# Shaping a nanobody against a Curtobacterium PoNe immunity domain

The target is a PoNe immunity protein domain-containing protein from Curtobacterium.

Target sequence: MQYSAGVSVDEIGDVAESVAASYRAWVASALSDAGPSPRLSDGNEYYISILQLLGITTGCGRDDSARTILESVIRQGADPLFSALASAHRLALPSGSPAASTPRVARPLLAVLQRPEEADRTIQTYLTDWPTRMKSMSWMGSLERVRPGDSYGQGFIGYWAMELPAVASAIDAHLDDVVSPFLPADLL

Starting nanobody, numbered sequentially along the chain: QVQLVESGGGLVQAGGSLRLSCAASGFTGRVWRMEWYRQAPGKEREGLARITVYGHGTRYADSVKGRFTISRDNAKNTVYLQMNSLKPEDTAVYYCNVMTYDDDTGFQDYWGQGTQVTVSA

Backbone model:
């Protein structure tokens, strides 16, 4: 199956790999600066963009890139959702509780990991509100913010809930009982 | 405090079978995922099989698919690895891993001490 703009899963995966590498380099540069860096959970657009990048790399089978993204988030300080995803990938976390809360827009995804037996119901509800939730985020730059200049990625991110493969893979779920036009079935 | 007790290892001839078990106790919260790994001398630790909290989601490494079967007993918090058609290259220390979730402490994972499996030609 090809998504908006006629690209294949492998082509999307290749782009996502390149963006993940750029993200790692950007984080390394930002952390070299004096003073504390802002946390990923402090900005909804930044947060969702990175979560969707993780979902795409995971759903396209680019496990090294998914780990690269998670390592970069850990270096910035992870909220409970990214901490849980990092734990699922066996990445070492700093001791103690995460300092930030998971953004409200993503809290249902944390609930999926906490109660995986209810995943299909939780995700079904999440997808009902998904277009309204994402419309408020000024969507046009999510993947472009972490991959400069590539406009065909905009349509891809803007229509599909690409964050879902990140959580579905962590619990080995296929989401067979979920019905939604926003479900990226080829990446599950 | 948290204990993973592995058993069932030993010496077996090629073509034979073994069943490993790993019982988890002393944790808070709930078991979230259980896995089996192995490590041969001079090699990196290799993931073999996992089973998720649903007890329905399983994954296997290609090297063992069709020969090994993971299962669990939820009442006993015990995971099993049925190993059939064993080959000398299956010789390794086998480790269980248990990941738990607790509302207060979040996700934690624990490793067993390992059990030796030796497959003779």
């Amino acid at each position: 199956m090809q998504y908006s703009a006629g690209v294949s899963v492998d082509e999307i995966g290749d782009v996502a790999e390149s963006v993940a590498a750029s993200y790692r380099a950007w984080v390394a540069s930002a952390l070299s600066d004096a003073g504390p860096s802002p946390r990923l959970s402090d900005g909804n657009e930044y947060y969702i963009s990175i979560l969707q990048l993780l979902g795409i790399t995971t759903g396209c089978g680019r496990d090294d890139s998914a780990r690269t993204i998670l390592e970069s988030v850990i270096r910035q300080g992870a909220d409970p959702l990214f901490s849980a995803l990092a734990s699922a990938h066996r990445l070492a976390l700093p001791s103690g509780s995460p300092a930030a809360s998971t953004p409200r827009v993503a809290r249902p995804l944390l609930a999926v990991l906490q109660r995986p037996e209810e995943a299909d119901r939780t995700i079904q509800t999440y997808l009902t509100d998904w277009p309204t939730r994402m419309k408020s985020m000024s969507w046009m730059g999510s993947l472009e913010r972490v991959r400069p200049g590539d406009s065909y990625g905009q349509g891809f991110i803007g229509y599909w809930a690409m964050e879902l493969p990140a959580v579905a893979s962590a619990i080995d779920a296929h989401l067979d009982d979920v019905v939604s036009p926003f479900l990226p079935a080829d990446l599950l | 405090q948290v204990q993973l007790v592995e058993s069932g290892g030993g010496l077996v001839q090629a073509g034979g079978s073994l069943r490993l078990s790993c019982a988890a106790s002393g944790f808070t919260g709930r078991v979230w995922r259980m896995e089996w790994y192995r490590q041969a001398p001079g090699k990196e630790r290799e993931g073999l099989a996992r089973i998720t909290v649903y007890g329905h989601g399983t994954r296997y490494a290609d090297s063992v698919k069709g020969r090994f079967t993971i299962s669990r007993d939820n009442a006993k918090n015990t995971v099993y690895l049925q190993m059939n058609s064993l080959k000398p290259e299956d010789t390794a220390v086998y480790y269980c891993n248990v990941m738990t979730y607790d509302d207060d402490t979040g996700f934690q994972d624990y490793w067993g001490q390992g059990t030796q499996v030796t497959v003779s030609a």

All structures and binding outcomes here are computed predictions, with nothing measured in the lab.

## CDR1 and CDR2 beside the target's loops

If an R30E variant were built, would it outbind the starting design? Probably not; it is predicted to fall far short. The nanobody's R30, in CDR1, lies near the target's R115, so an acid might seem to turn repulsion into attraction. Yet the variant finds no reliable pose, which that charge pairing does not explain.

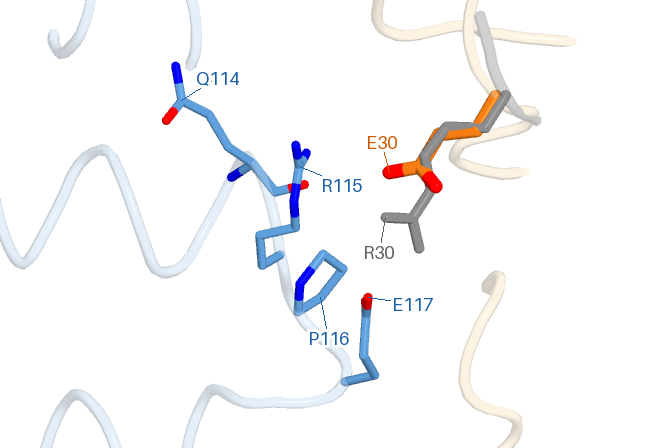
R30E overlaid on the earlier pose near target R115 and E117, with the old side chain gray, the new one orange and target residues blue. The close-ups each come from a single predicted structure, whose polar contacts are dashed; the text counts only contacts that most of the models share.

Suppose someone swaps in Y54G/M99K. Is that an upgrade for binding? No, a large predicted downgrade, with no dependable placement. In CDR2, Y54 rests on the target's P116 and E117, while M99 in CDR3 covers target S87 and A88. Glycine removes one packing surface and lysine puts a charge on the other; either could be responsible.

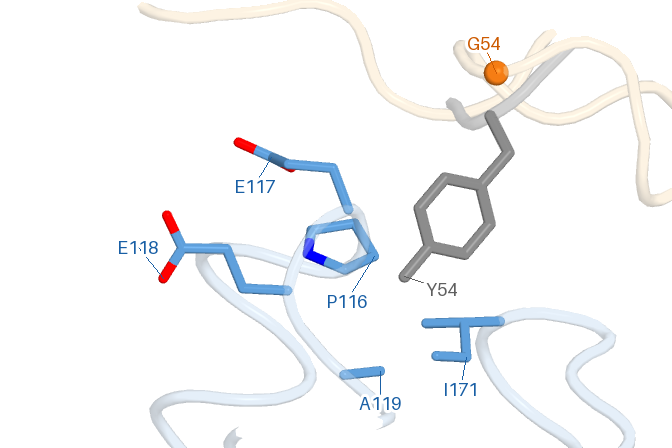
Y54G superimposed on the earlier pose beside target P116 and E117.

Does T52V/D103Q strengthen or weaken the complex? It weakens it greatly in the model, leaving the pose uncertain. T52 in CDR2 sits against target I171 and D172, and valine keeps its shape but lacks its hydroxyl. Lost polarity may matter, though the change at D103, a CDR3 residue with no steady contact, cannot be excluded.

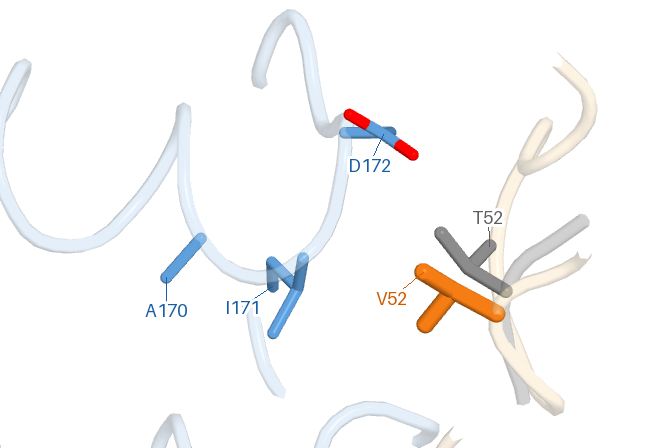
T52V beside target A170, I171 and D172.

## CDR3 and the helical face

Is Y54L/G106F a weaker or stronger partner? Stronger, by prediction, and it becomes the incumbent. L54 keeps tyrosine's contacts with target P116 and E117. In CDR3, where G106 made no lasting contact, F106 spreads over the target's helical P80, S83 and A84 and reaches L93 and P98, plausibly burying a largely nonpolar patch.

Hydrogen bonds shift too: the nanobody's W32 moves its bond from the backbone of target L113 to that of A170, F107's backbone bonds to target S87, and R33 and Y37 each lose a bond. This step alone cannot divide the credit between the two changes.

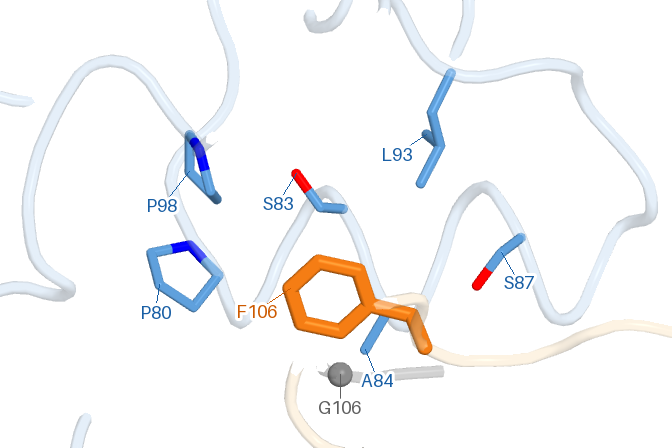
G106F among target P80, S83, A84, L93 and P98.

Would R50N/D103E beat the new incumbent? Probably not; its predicted binding is far poorer, with no convincing pose. R50 in CDR2 forms a salt bridge with target D172, which short, neutral asparagine cannot replace. D103 only grazes target Q114, making the lost bridge the likelier, though unproven, cause.

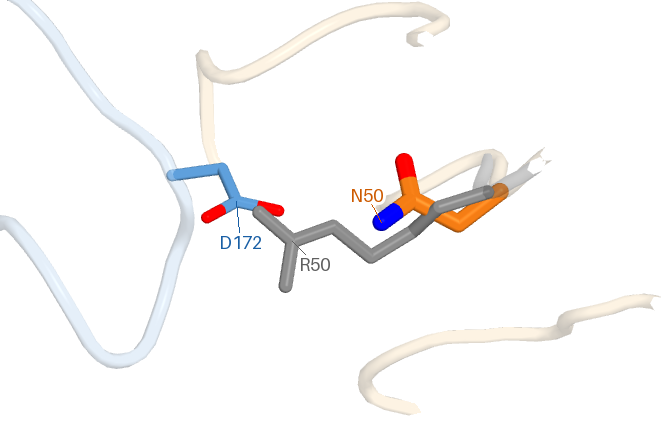
R50N overlaid on the earlier pose next to target D172.

Would swapping in F107Y/D109R improve binding? No, the model indicates a steep downgrade and cannot settle on a placement. Both positions are in CDR3. F107 lies on target A84, S87 and A88, where an added hydroxyl may not fit. D109 pairs with target R90, so arginine would replace attraction with repulsion.

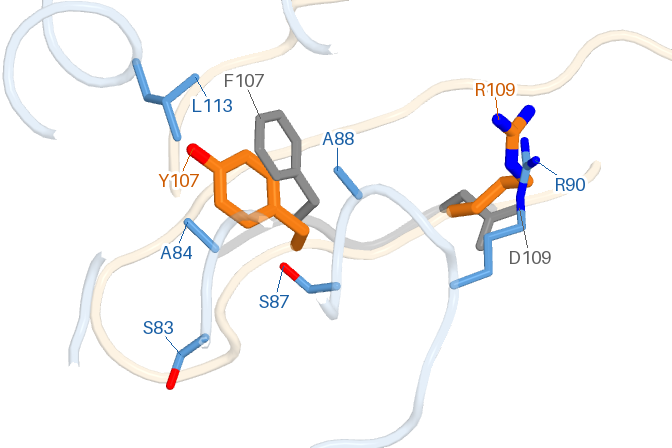
F107Y/D109R placed on the earlier pose near target A84, S87, A88 and R90.

What does Y101W/F106G do to the complex? It is predicted to weaken it sharply, and no trustworthy pose emerges. Y101 in CDR3 just brushes target A84, L110, L113 and Q114, while F106 covers the patch around P80. Removing that ring looks costly, but the bulkier tryptophan could also interfere.

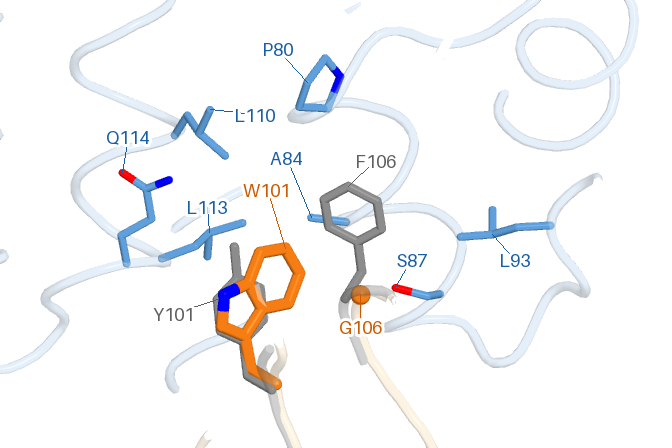
Y101W/F106G on the earlier pose, with target P80, A84, L93, L113 and Q114.

## Around E117 and D172

Does R30K/T52N make a weaker or stronger partner? Stronger, the prediction suggests, and both changes are carried forward. In the incumbent, R30 forms a salt bridge with target E117, and K30 preserves it. N52 keeps threonine's contact with target D172 while adding hydrogen bonds to the backbone of I171 and D172, a natural job for an amide beside a loop. The nanobody's D103 also gains a hydrogen bond and packing with target Q114.

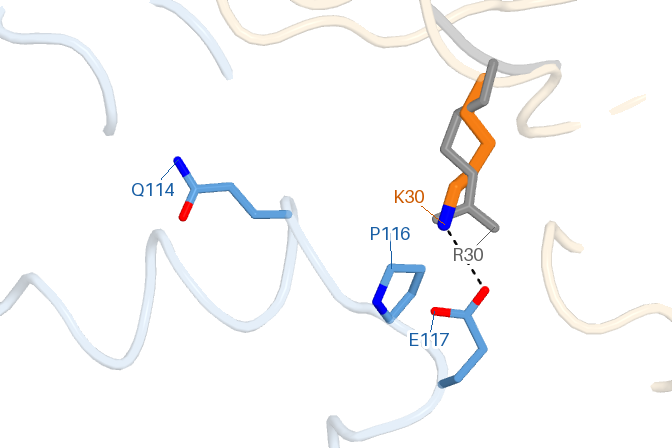
R30K near target Q114, P116 and E117.

If N52K/D103H were made, would it surpass the incumbent? That is unlikely; it falls far behind in the model and has no reliable pose. Lysine might seem to suit the acidic target D172, but it gives up the short amide that bonds to the backbone there. Histidine also replaces D103's hydrogen-bonding carboxylate at target Q114, so the blame is uncertain.

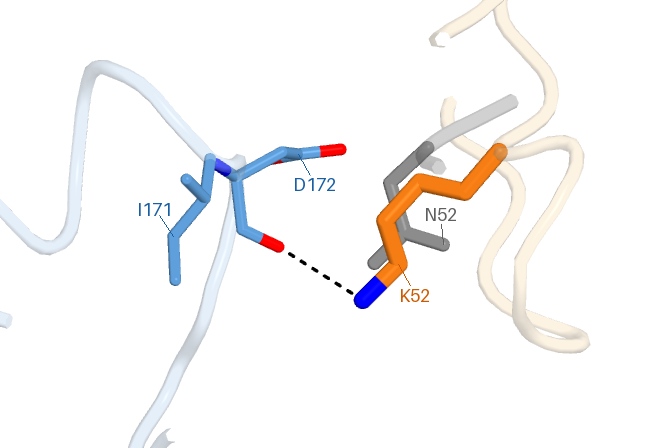
N52K next to target I171 and D172.

Suppose F106V/F107Q goes in. Is binding upgraded? No, it is predicted to drop heavily, with the placement unresolved. The two CDR3 rings together cover the target helix from P80 to A88. A small valine and a polar glutamine probably cannot supply the same broad nonpolar surface.

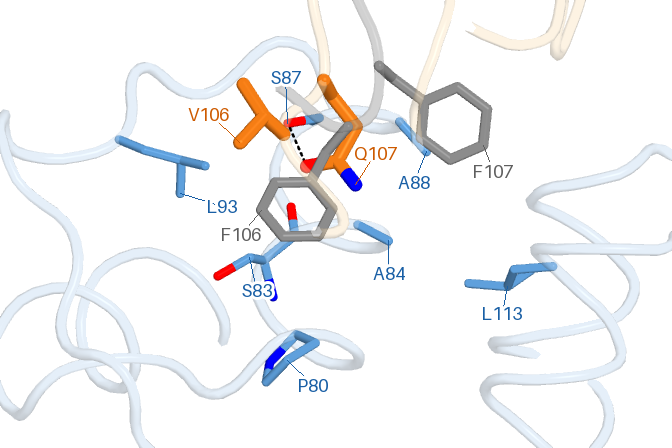
F106V/F107Q along target P80, S83, A84, S87 and A88.

## Along the P116 loop and R90

Does L54Y tighten or loosen the complex? It loosens it, according to the model. The restored tyrosine touches target P116 but loses leucine's contact with E117. The nanobody's V53 also leaves P116, and N52 loses its bond to the D172 backbone. This lone change shows that leucine is preferred here, perhaps because its smaller size lets CDR2 sit closer.

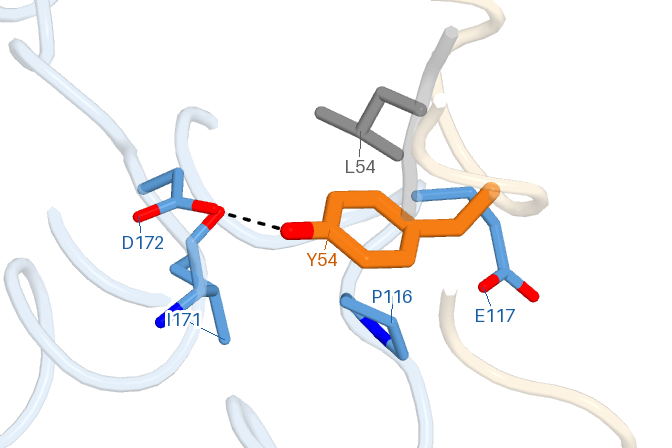
L54Y with target P116, E117, I171 and D172.

Is L54Y/D103N a weaker or stronger partner than the incumbent? Weaker, it appears from the prediction. Again Y54 misses target E117 and V53 comes off P116, and now N52 loses both backbone bonds. N103 only skims target Q114, where aspartate made a hydrogen bond. Since tyrosine alone already hurts, the cost of D103N is unclear.

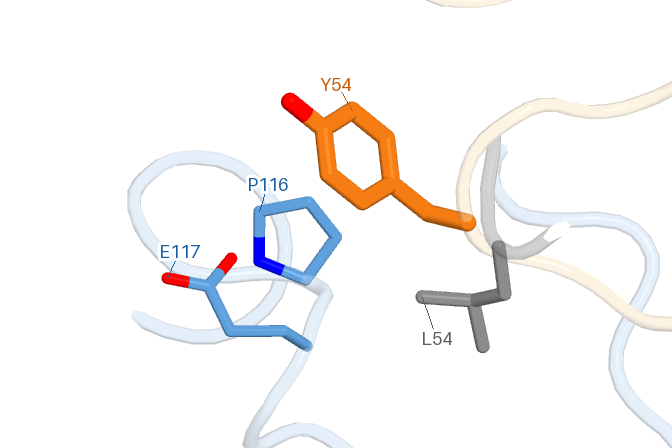
L54Y beside target P116 and E117.

Would a K30F variant bind better than the incumbent? Probably not; it is predicted to be much worse, with no dependable pose. Phenylalanine cannot keep lysine's salt bridge to target E117. Together with R30E, this suggests that position 30 needs a positive charge, despite the nearby target R115.

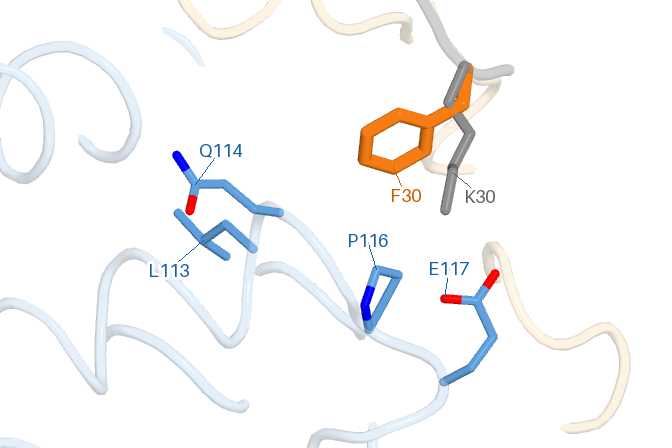
K30F superimposed on the earlier pose near target P116 and E117.

Say someone substitutes M99R. Would that be an upgrade? No, a predicted downgrade. M99 lies against target A88 and R90. Arginine keeps the A88 contact and adds a hydrogen bond to its backbone, but brings positive charge close to R90, which probably outweighs the gain. Meanwhile the nanobody's R33 takes over from R59 in a salt bridge to target D172.

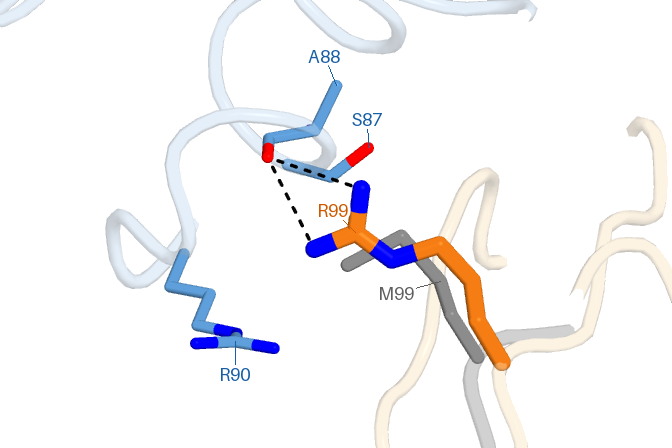
M99R beside target S87, A88 and R90.

Does K30R strengthen or weaken the complex? It strengthens it in the model, and this variant becomes the incumbent. Arginine keeps the salt bridge to target E117 and also lies against P116, perhaps helped by its broad, flat tip. The gain comes even though the nanobody's Y101 and D103 stop packing against target Q114. With R30 restored, T52N alone separates this design from the earlier Y54L/G106F incumbent, so asparagine earns credit of its own.

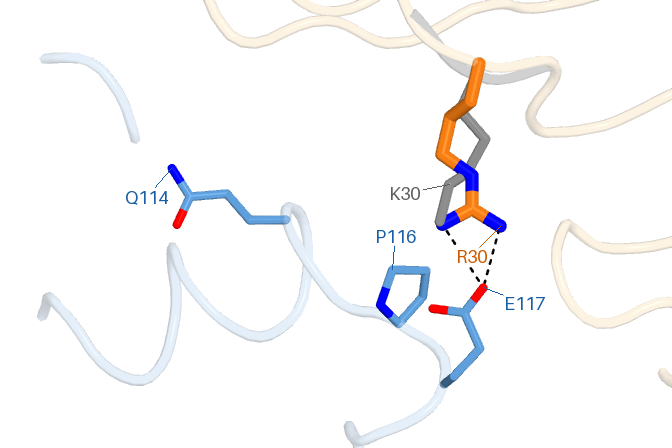
K30R alongside target Q114, P116 and E117.

Is L54F/D109G a stronger or weaker partner? Far weaker, by prediction, and without a credible pose. Phenylalanine returns a ring to the site on target P116 and E117 where tyrosine trails leucine. Glycine erases D109's packing and salt bridge with target R90. Both could contribute.

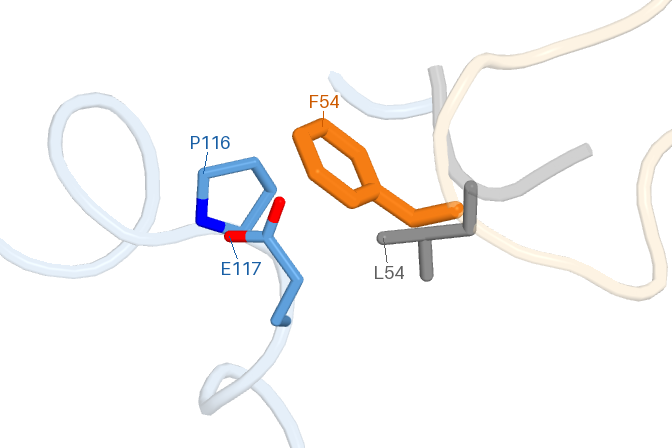
L54F overlaid on the earlier pose at target P116 and E117.

Assuming N52D were built, would it outdo the incumbent? Probably not; predicted binding falls short. Aspartate still touches target D172 but loses asparagine's hydrogen bond to its backbone. The shapes are nearly identical, so the likely causes are the missing hydrogen-bond donor and a negative charge beside another acid.

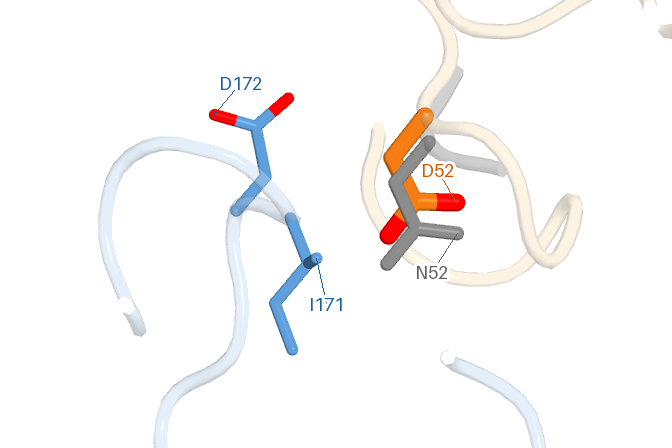
N52D beside target I171 and D172.

## What this target wants from a binder

The best design carries T52N/Y54L/G106F. It is predicted to bind far better than the starting nanobody, with a confidently modelled interface.

Final sequence: QVQLVESGGGLVQAGGSLRLSCAASGFTGRVWRMEWYRQAPGKEREGLARINVLGHGTRYADSVKGRFTISRDNAKNTVYLQMNSLKPEDTAVYYCNVMTYDDDTFFQDYWGQGTQVTVSA

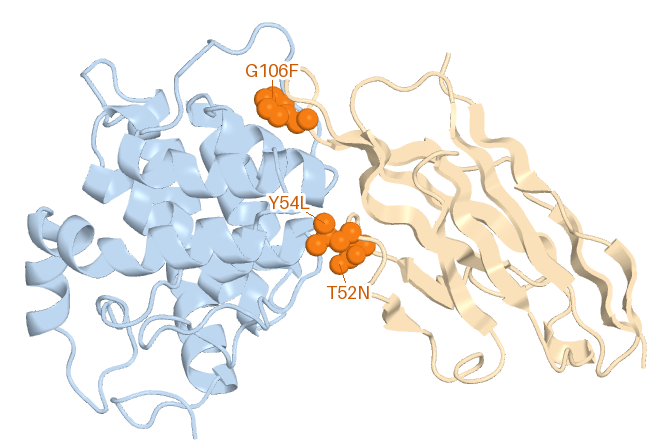
The whole final complex, with the target pale blue, the nanobody pale orange and side chains that differ from the start as orange spheres.

Along the target helix from P80 to A88, the predictions favor broad nonpolar cover from the nanobody's F106 and F107, although neither is tested alone. At the P116 and E117 loop, they favor arginine at nanobody position 30, with lysine second, and leucine over tyrosine at 54. The nanobody's V53 and W32 also rest on P116, and W32 extends to target L113 and I171.

Two charged target residues are surrounded by complementary partners. D172 takes salt bridges from the nanobody's R50 and R59 and a backbone hydrogen bond from N52, where a neutral amide does best. R90 pairs with the nanobody's E35 and D109, bonds to N97 and lies against the uncharged M99.

The predictions argue against an acid or phenylalanine at nanobody position 30, an acid at 52, a ring at 54 and arginine at 99. Paired changes also warn, less conclusively, against shrinking the two CDR3 phenylalanines or giving up the salt bridges made by R50 and D109.